Engineer: This site mixes acidic side chains, arginines and small nonpolar patches, so a binder has to cover hydrophobic surface while accommodating charges of both signs. The target is the cobalamin biosynthesis protein CbiX from unclassified Betaproteobacteria: MKEAIVLFAHGSREPGWARPFERIADALSKKLPKVQVRVAYLERMRPTLREAIDALAADGVGAIRVVPLFLGPGGHVKEDLPGLLHEHPGVNITIEPAIGEQGAVVEAIAAAIAADR

The starting nanobody is: EVQLVESGGGLVQPGGSLRLSCAASGFNFKYAIMSWVRQAPGKGLEWVAVIFGSRGGTDYVDSVKGRFTISRDNAKKSLYLQMNSLRAEDTAVYYCARVLNITHYGEVDPNDVRGQGTLVTVSS

Analyst: All the structures and outcomes here are computed predictions, untested by experiment. Numbering runs sequentially along each chain, not by an antibody scheme. Each mutant is compared with the parent, the best design so far.

Engineer: In the binder's CDR2, Phe52 lies against the target's Arg46, Pro47 and Glu51. What does Phe52→Tyr do?

Analyst: It is expected to reduce affinity sharply, and no reliable binding pose emerges. The added hydroxyl may lack room or a hydrogen-bond partner.

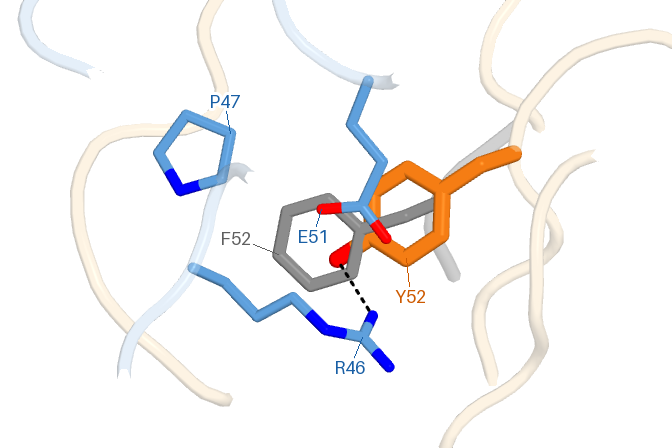
Phe52→Tyr is shown with the old side chain gray, the new one orange, and target residues Arg46, Pro47 and Glu51 blue. The close-ups each come from a single predicted structure, whose polar contacts are dashed; the text follows the consensus of the predictions, so the two can differ.

Engineer: Ile102 in CDR3 touches the target's Arg38, Pro47 and Ala52. What about Ile102→Val?

Analyst: That is predicted to be very harmful, leaving the binder's placement uncertain. Valine is one carbon smaller and probably fills this patch less well.

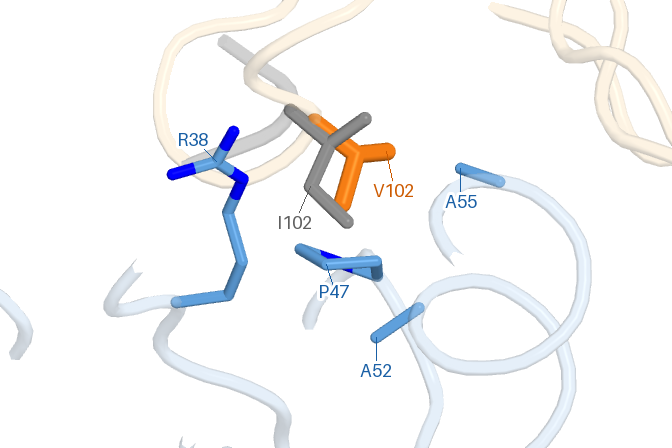
Ile102→Val is shown with target Arg38, Pro47, Ala52 and Ala55.

Engineer: His104, also in CDR3, rests against the target's Glu22. How does His104→Tyr fare?

Analyst: The prediction is strongly deleterious, with no dependable pose. A larger, neutral ring may be a poor partner for the carboxylate.

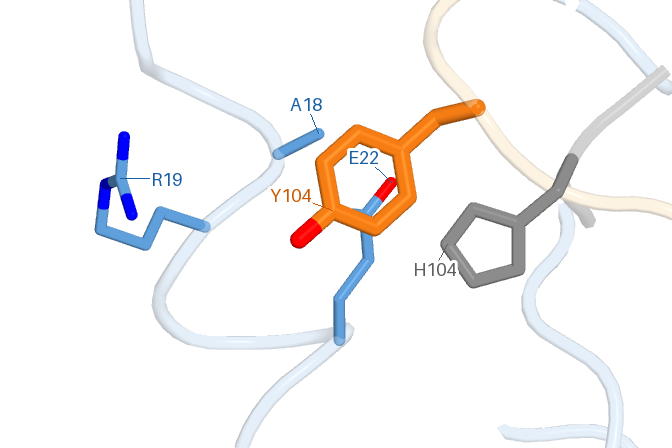
His104→Tyr is overlaid on the parent's pose, beside target Ala18, Arg19 and Glu22.

Engineer: And His104→Asp, at that same contact?

Analyst: A large loss of affinity is expected. The complex is poorly defined, but repulsion between aspartate and the target's Glu22 is a plausible cause.

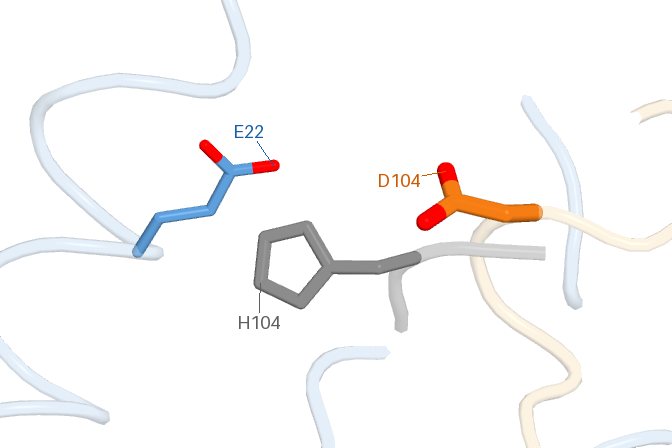
His104→Asp appears beside target Glu22.

Engineer: Gly57 in CDR2 only grazes the target's Arg46 and Glu51. What happens with Gly57→Ser?

Analyst: It is predicted to be highly harmful, and no convincing pose remains. Such faint contacts don't explain this, though the loop may need a backbone conformation that favors glycine.

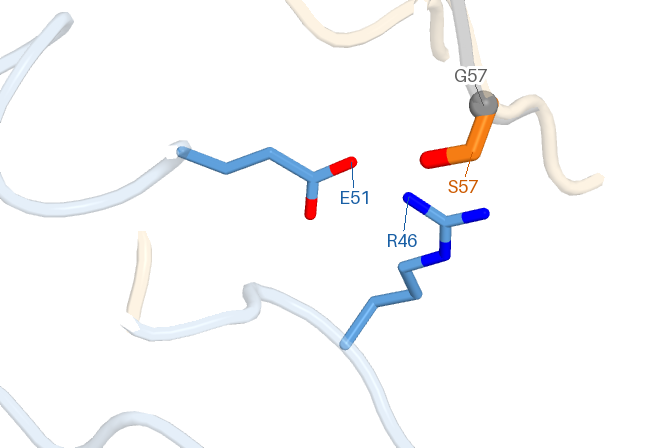
Gly57→Ser is overlaid on the parent's pose, near target Arg46 and Glu51.

Engineer: What does Ile102→Gln do where isoleucine meets the target's Arg38, Pro47 and Ala52?

Analyst: Predicted affinity falls steeply, and the binder cannot be placed with confidence. A polar amide would probably shed water here without gaining enough hydrogen bonds in return.

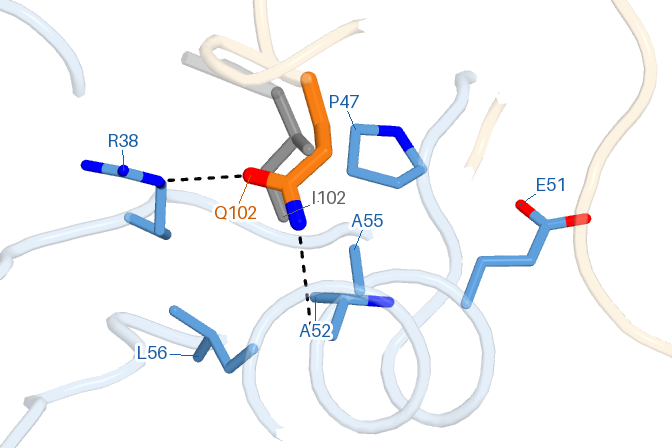
Ile102→Gln appears among target Arg38, Pro47, Glu51, Ala52, Ala55 and Leu56.

Engineer: How about His104→Arg, replacing the ring that touches the target's Glu22?

Analyst: This substitution is expected to enhance affinity. Arginine keeps that packing and forms salt bridges with both Glu22 and Asp26 of the target. They lie about one helical turn apart, and a long side chain with a broad, positive tip seems suited to spanning them. This mutant becomes the parent.

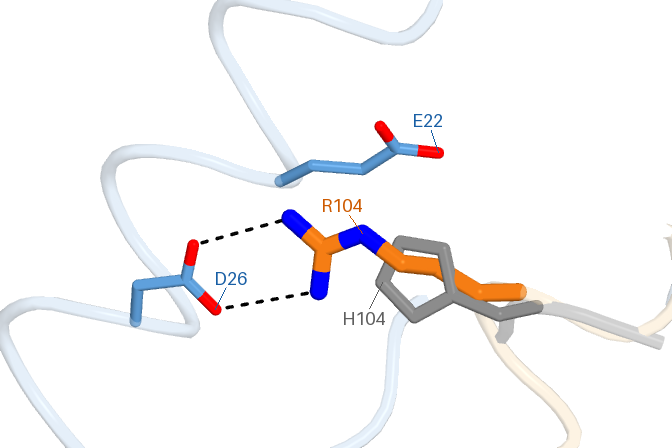
His104→Arg is shown with target Glu22 and Asp26.

Engineer: In this parent, Ile102 contacts the target's Arg38, Pro47, Ala52 and Ala55. What does Ile102→Val do here?

Analyst: It is predicted to be strongly deleterious, although valine touches the same four residues. The binder's Asn101 and Tyr105 gain contacts with target Arg38 and Arg46 respectively, while its Tyr31 loses both packing and a hydrogen bond with target Glu87. The smaller side chain may subtly change how the binder sits.

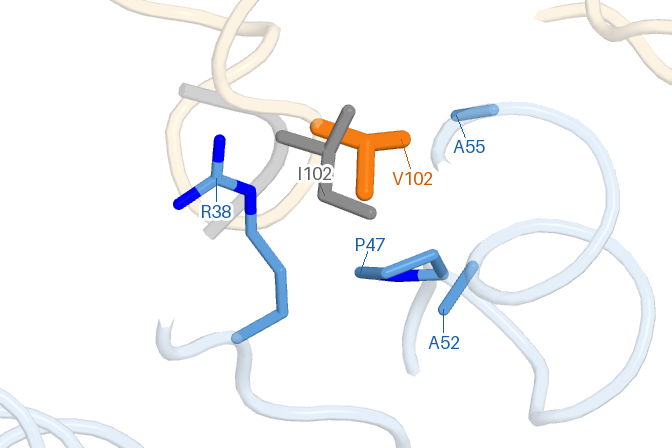
Ile102→Val appears among target Arg38, Pro47, Ala52 and Ala55.

Engineer: Tyr31 in CDR1 lies against the target's Asp54, Glu87 and His88, and hydrogen-bonds to Glu87. What about Tyr31→Lys?

Analyst: Affinity is expected to drop greatly. Lysine touches target Ala58 instead. The binder's Arg55 gains a salt bridge to target Glu87 and its Tyr105 meets target Arg46, but its Arg98 loses a hydrogen bond to the target's Ala58 backbone and a salt bridge to Asp59. Even near acids, a positive charge apparently cannot replace the ring and hydroxyl.

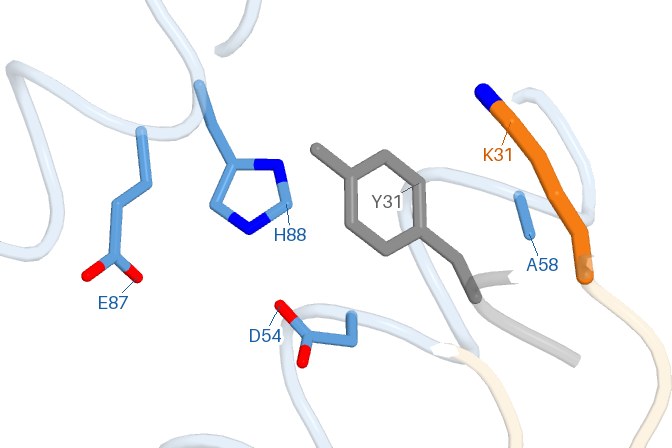
Tyr31→Lys is shown with target Asp54, Ala58, Glu87 and His88.

Engineer: Arg104 pairs with the target's Glu22 and Asp26. How does Arg104→Lys compare?

Analyst: It is predicted to be very harmful, with no trustworthy pose. Charge alone seems insufficient, perhaps because lysine lacks arginine's reach and spread of hydrogen-bond donors.

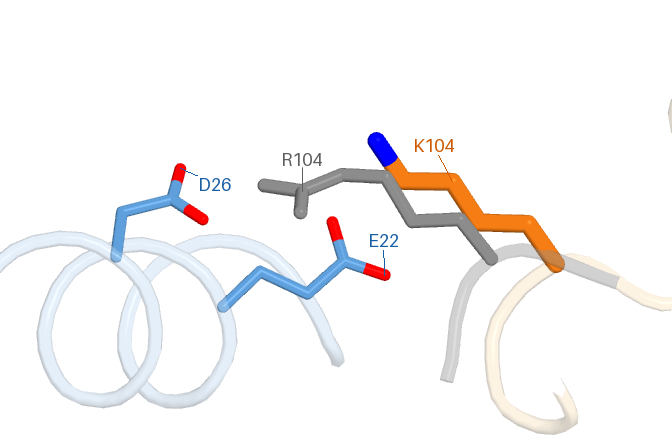
Arg104→Lys appears beside target Glu22 and Asp26.

Engineer: The binder's Arg55, in CDR2, makes no consistent contact with the target. What follows from Arg55→Asp?

Analyst: The substitution is predicted to be beneficial. Aspartate forms a salt bridge with target Arg46, and the binder's Tyr105 also settles against that arginine. Reversing the charge probably turns an unfavorable neighbor of Arg46 into a partner, outweighing the like charge of target Glu51 nearby. The parent now carries both Asp55 and Arg104.

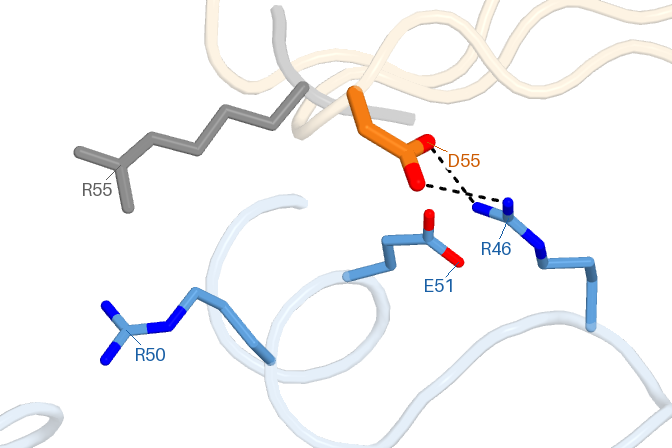
Arg55→Asp is shown with target Arg46, Arg50 and Glu51.

Engineer: Phe52 covers the target's Arg46, Pro47 and Glu51 in this parent. What does Phe52→Gln do?

Analyst: It is expected to reduce affinity severely. Glutamine touches and hydrogen-bonds to Glu51 but leaves the other two, and the pose shifts. The binder's Asn28 gains hydrogen bonds to the target backbone at Ala57 and Ala58, while its Tyr31 loses target Glu87 and its Ile33 loses target Ala55. The new polar contacts apparently cannot make up for the aromatic packing.

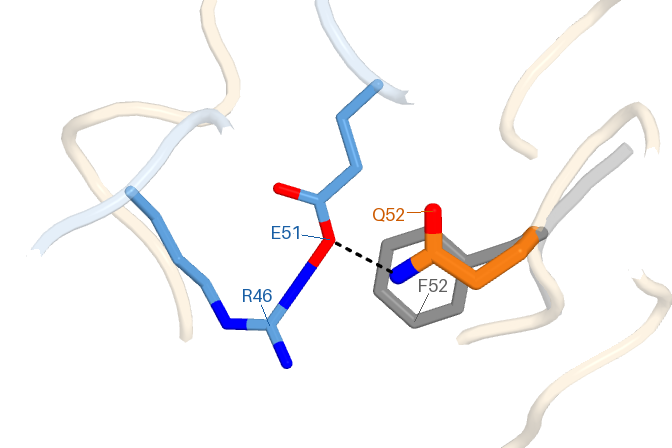
Phe52→Gln is shown with the parent overlaid on the mutant's pose, beside target Arg46 and Glu51.

Engineer: Thr103 in CDR3 touches the target's Val39 and hydrogen-bonds to its backbone. What about Thr103→Leu?

Analyst: The prediction is highly deleterious, without a credible pose. Leucine's side chain cannot make that hydrogen bond, and its bulk may also crowd the strand.

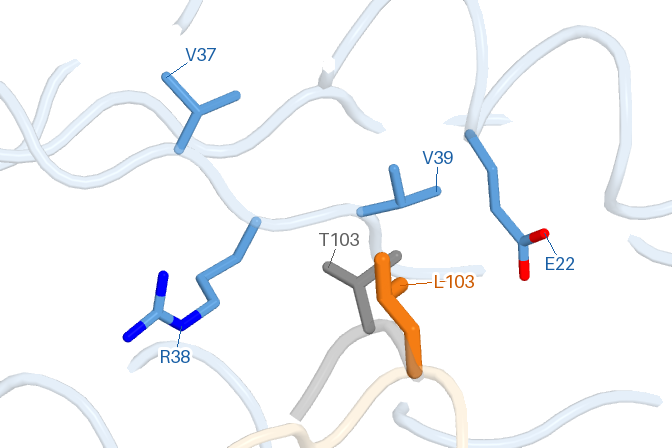
Thr103→Leu appears with target Glu22, Val37, Arg38 and Val39.

Engineer: And Thr103→Val, at the same contact with target Val39?

Analyst: This too is predicted to be very harmful, and the binding mode is unresolved. Valine nearly matches threonine's shape, which points to the missing hydroxyl as the likely problem in both mutants.

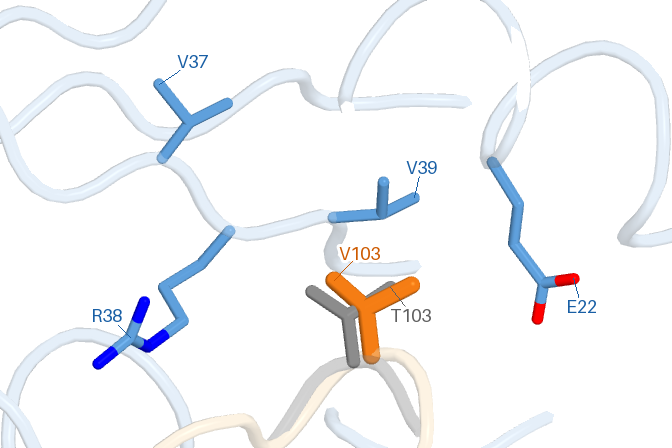
Thr103→Val is shown with target Glu22, Val37, Arg38 and Val39.

Engineer: Leu100 in CDR3 hydrogen-bonds through its backbone to the target's Arg38. How does Leu100→Glu fare?

Analyst: Much weaker binding is predicted, with no clear pose. A backbone bond doesn't make the side chain free to vary. Leucine touches target Asp59 in the starting design, so glutamate may be repelled by that acid.

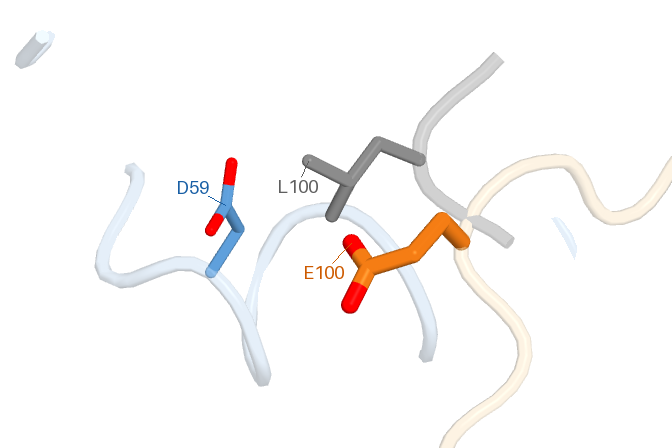
Leu100→Glu appears beside target Asp59.

Engineer: What does Arg104→Leu do, where arginine bridges the target's Glu22 and Asp26?

Analyst: It is expected to reduce affinity greatly, and the binder has no reliable placement. Leucine presumably leaves both carboxylates without their charged partner.

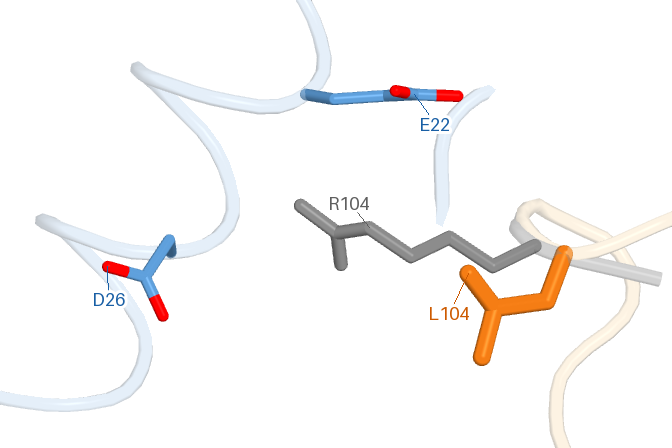
Arg104→Leu is shown with target Glu22 and Asp26.

Engineer: And Arg104→Asn, facing the same two acids?

Analyst: That is predicted to be strongly deleterious, with the pose in doubt. Asparagine can donate hydrogen bonds, but it is neutral and probably too short to span the pair.

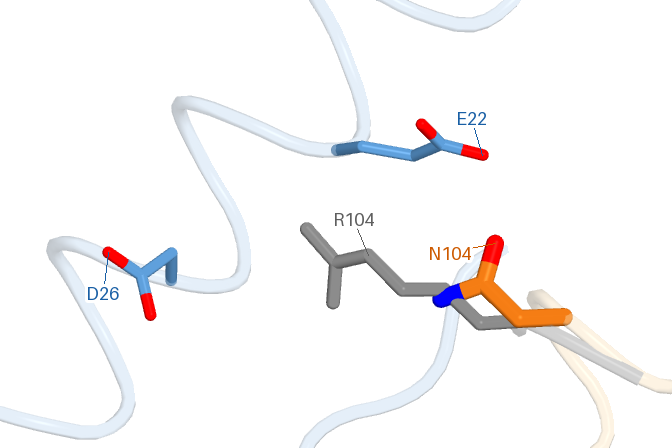
Arg104→Asn appears beside target Glu22 and Asp26.

Engineer: Ile102 sits among the target's Arg38, Pro47, Ala52 and Ala55. What about Ile102→Leu?

Analyst: It is predicted to be very harmful, and no well-defined complex results. Leucine has the same size and similar hydrophobicity, so the position of the branch seems to matter too.

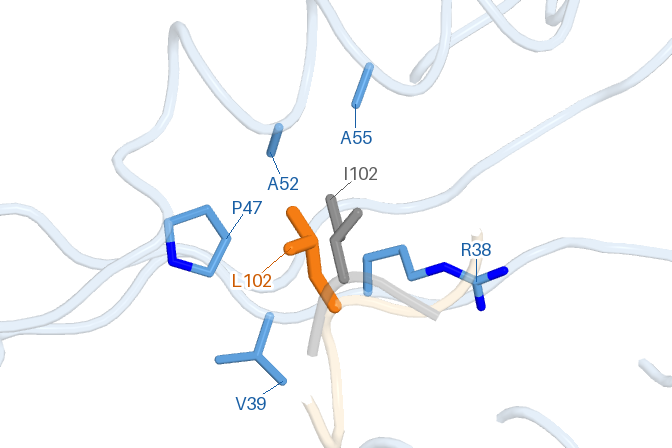
Ile102→Leu is overlaid on the parent's pose, with target Arg38, Val39, Pro47, Ala52 and Ala55.

Engineer: Which design comes out best overall?

Analyst: The one carrying Arg55→Asp/His104→Arg. It is expected to bind much better than the starting nanobody, though its interface is modelled with only moderate confidence. Its sequence is: EVQLVESGGGLVQPGGSLRLSCAASGFNFKYAIMSWVRQAPGKGLEWVAVIFGSDGGTDYVDSVKGRFTISRDNAKKSLYLQMNSLRAEDTAVYYCARVLNITRYGEVDPNDVRGQGTLVTVSS

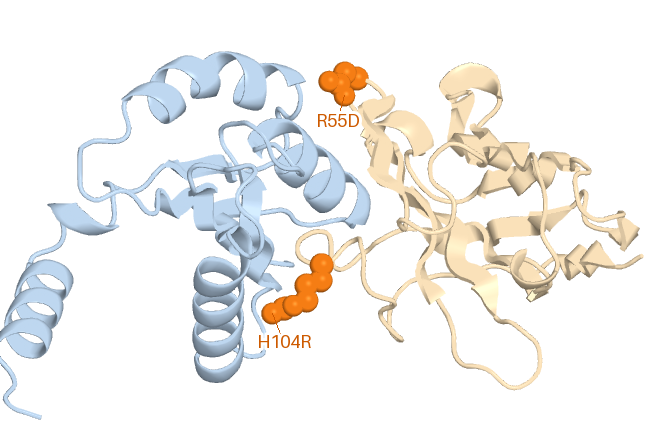
The whole final complex shows the target in pale blue and the binder in pale orange, with the substituted Asp55 and Arg104 side chains as orange spheres.

Engineer: So what does this target want from a binder?

Analyst: The predictions favor a CDR3 with three adjacent, closely matched side chains. Isoleucine at 102 fits the patch formed by target Arg38, Pro47, Ala52 and Ala55. Threonine at 103 offers a hydroxyl to the backbone of target Val39, and arginine at 104 spans target Glu22 and Asp26. The binder's Arg98 and Tyr105 and the backbone of Leu100 add contacts with target Asp59, Arg46 and Arg38 respectively, although positions 98 and 105 are not varied here.

In the other loops, they favor tyrosine at 31 against target Glu87, phenylalanine at 52 over target Arg46 and Pro47, aspartate at 55 to pair with that arginine, and glycine at 57. They argue against acids at 100 or 104, added polarity at 52 or 102, and losing the hydroxyl at 103. Even conservative exchanges, such as lysine at 104 or valine or leucine at 102, are predicted to be costly, so exact shape appears to matter alongside charge and hydrophobicity.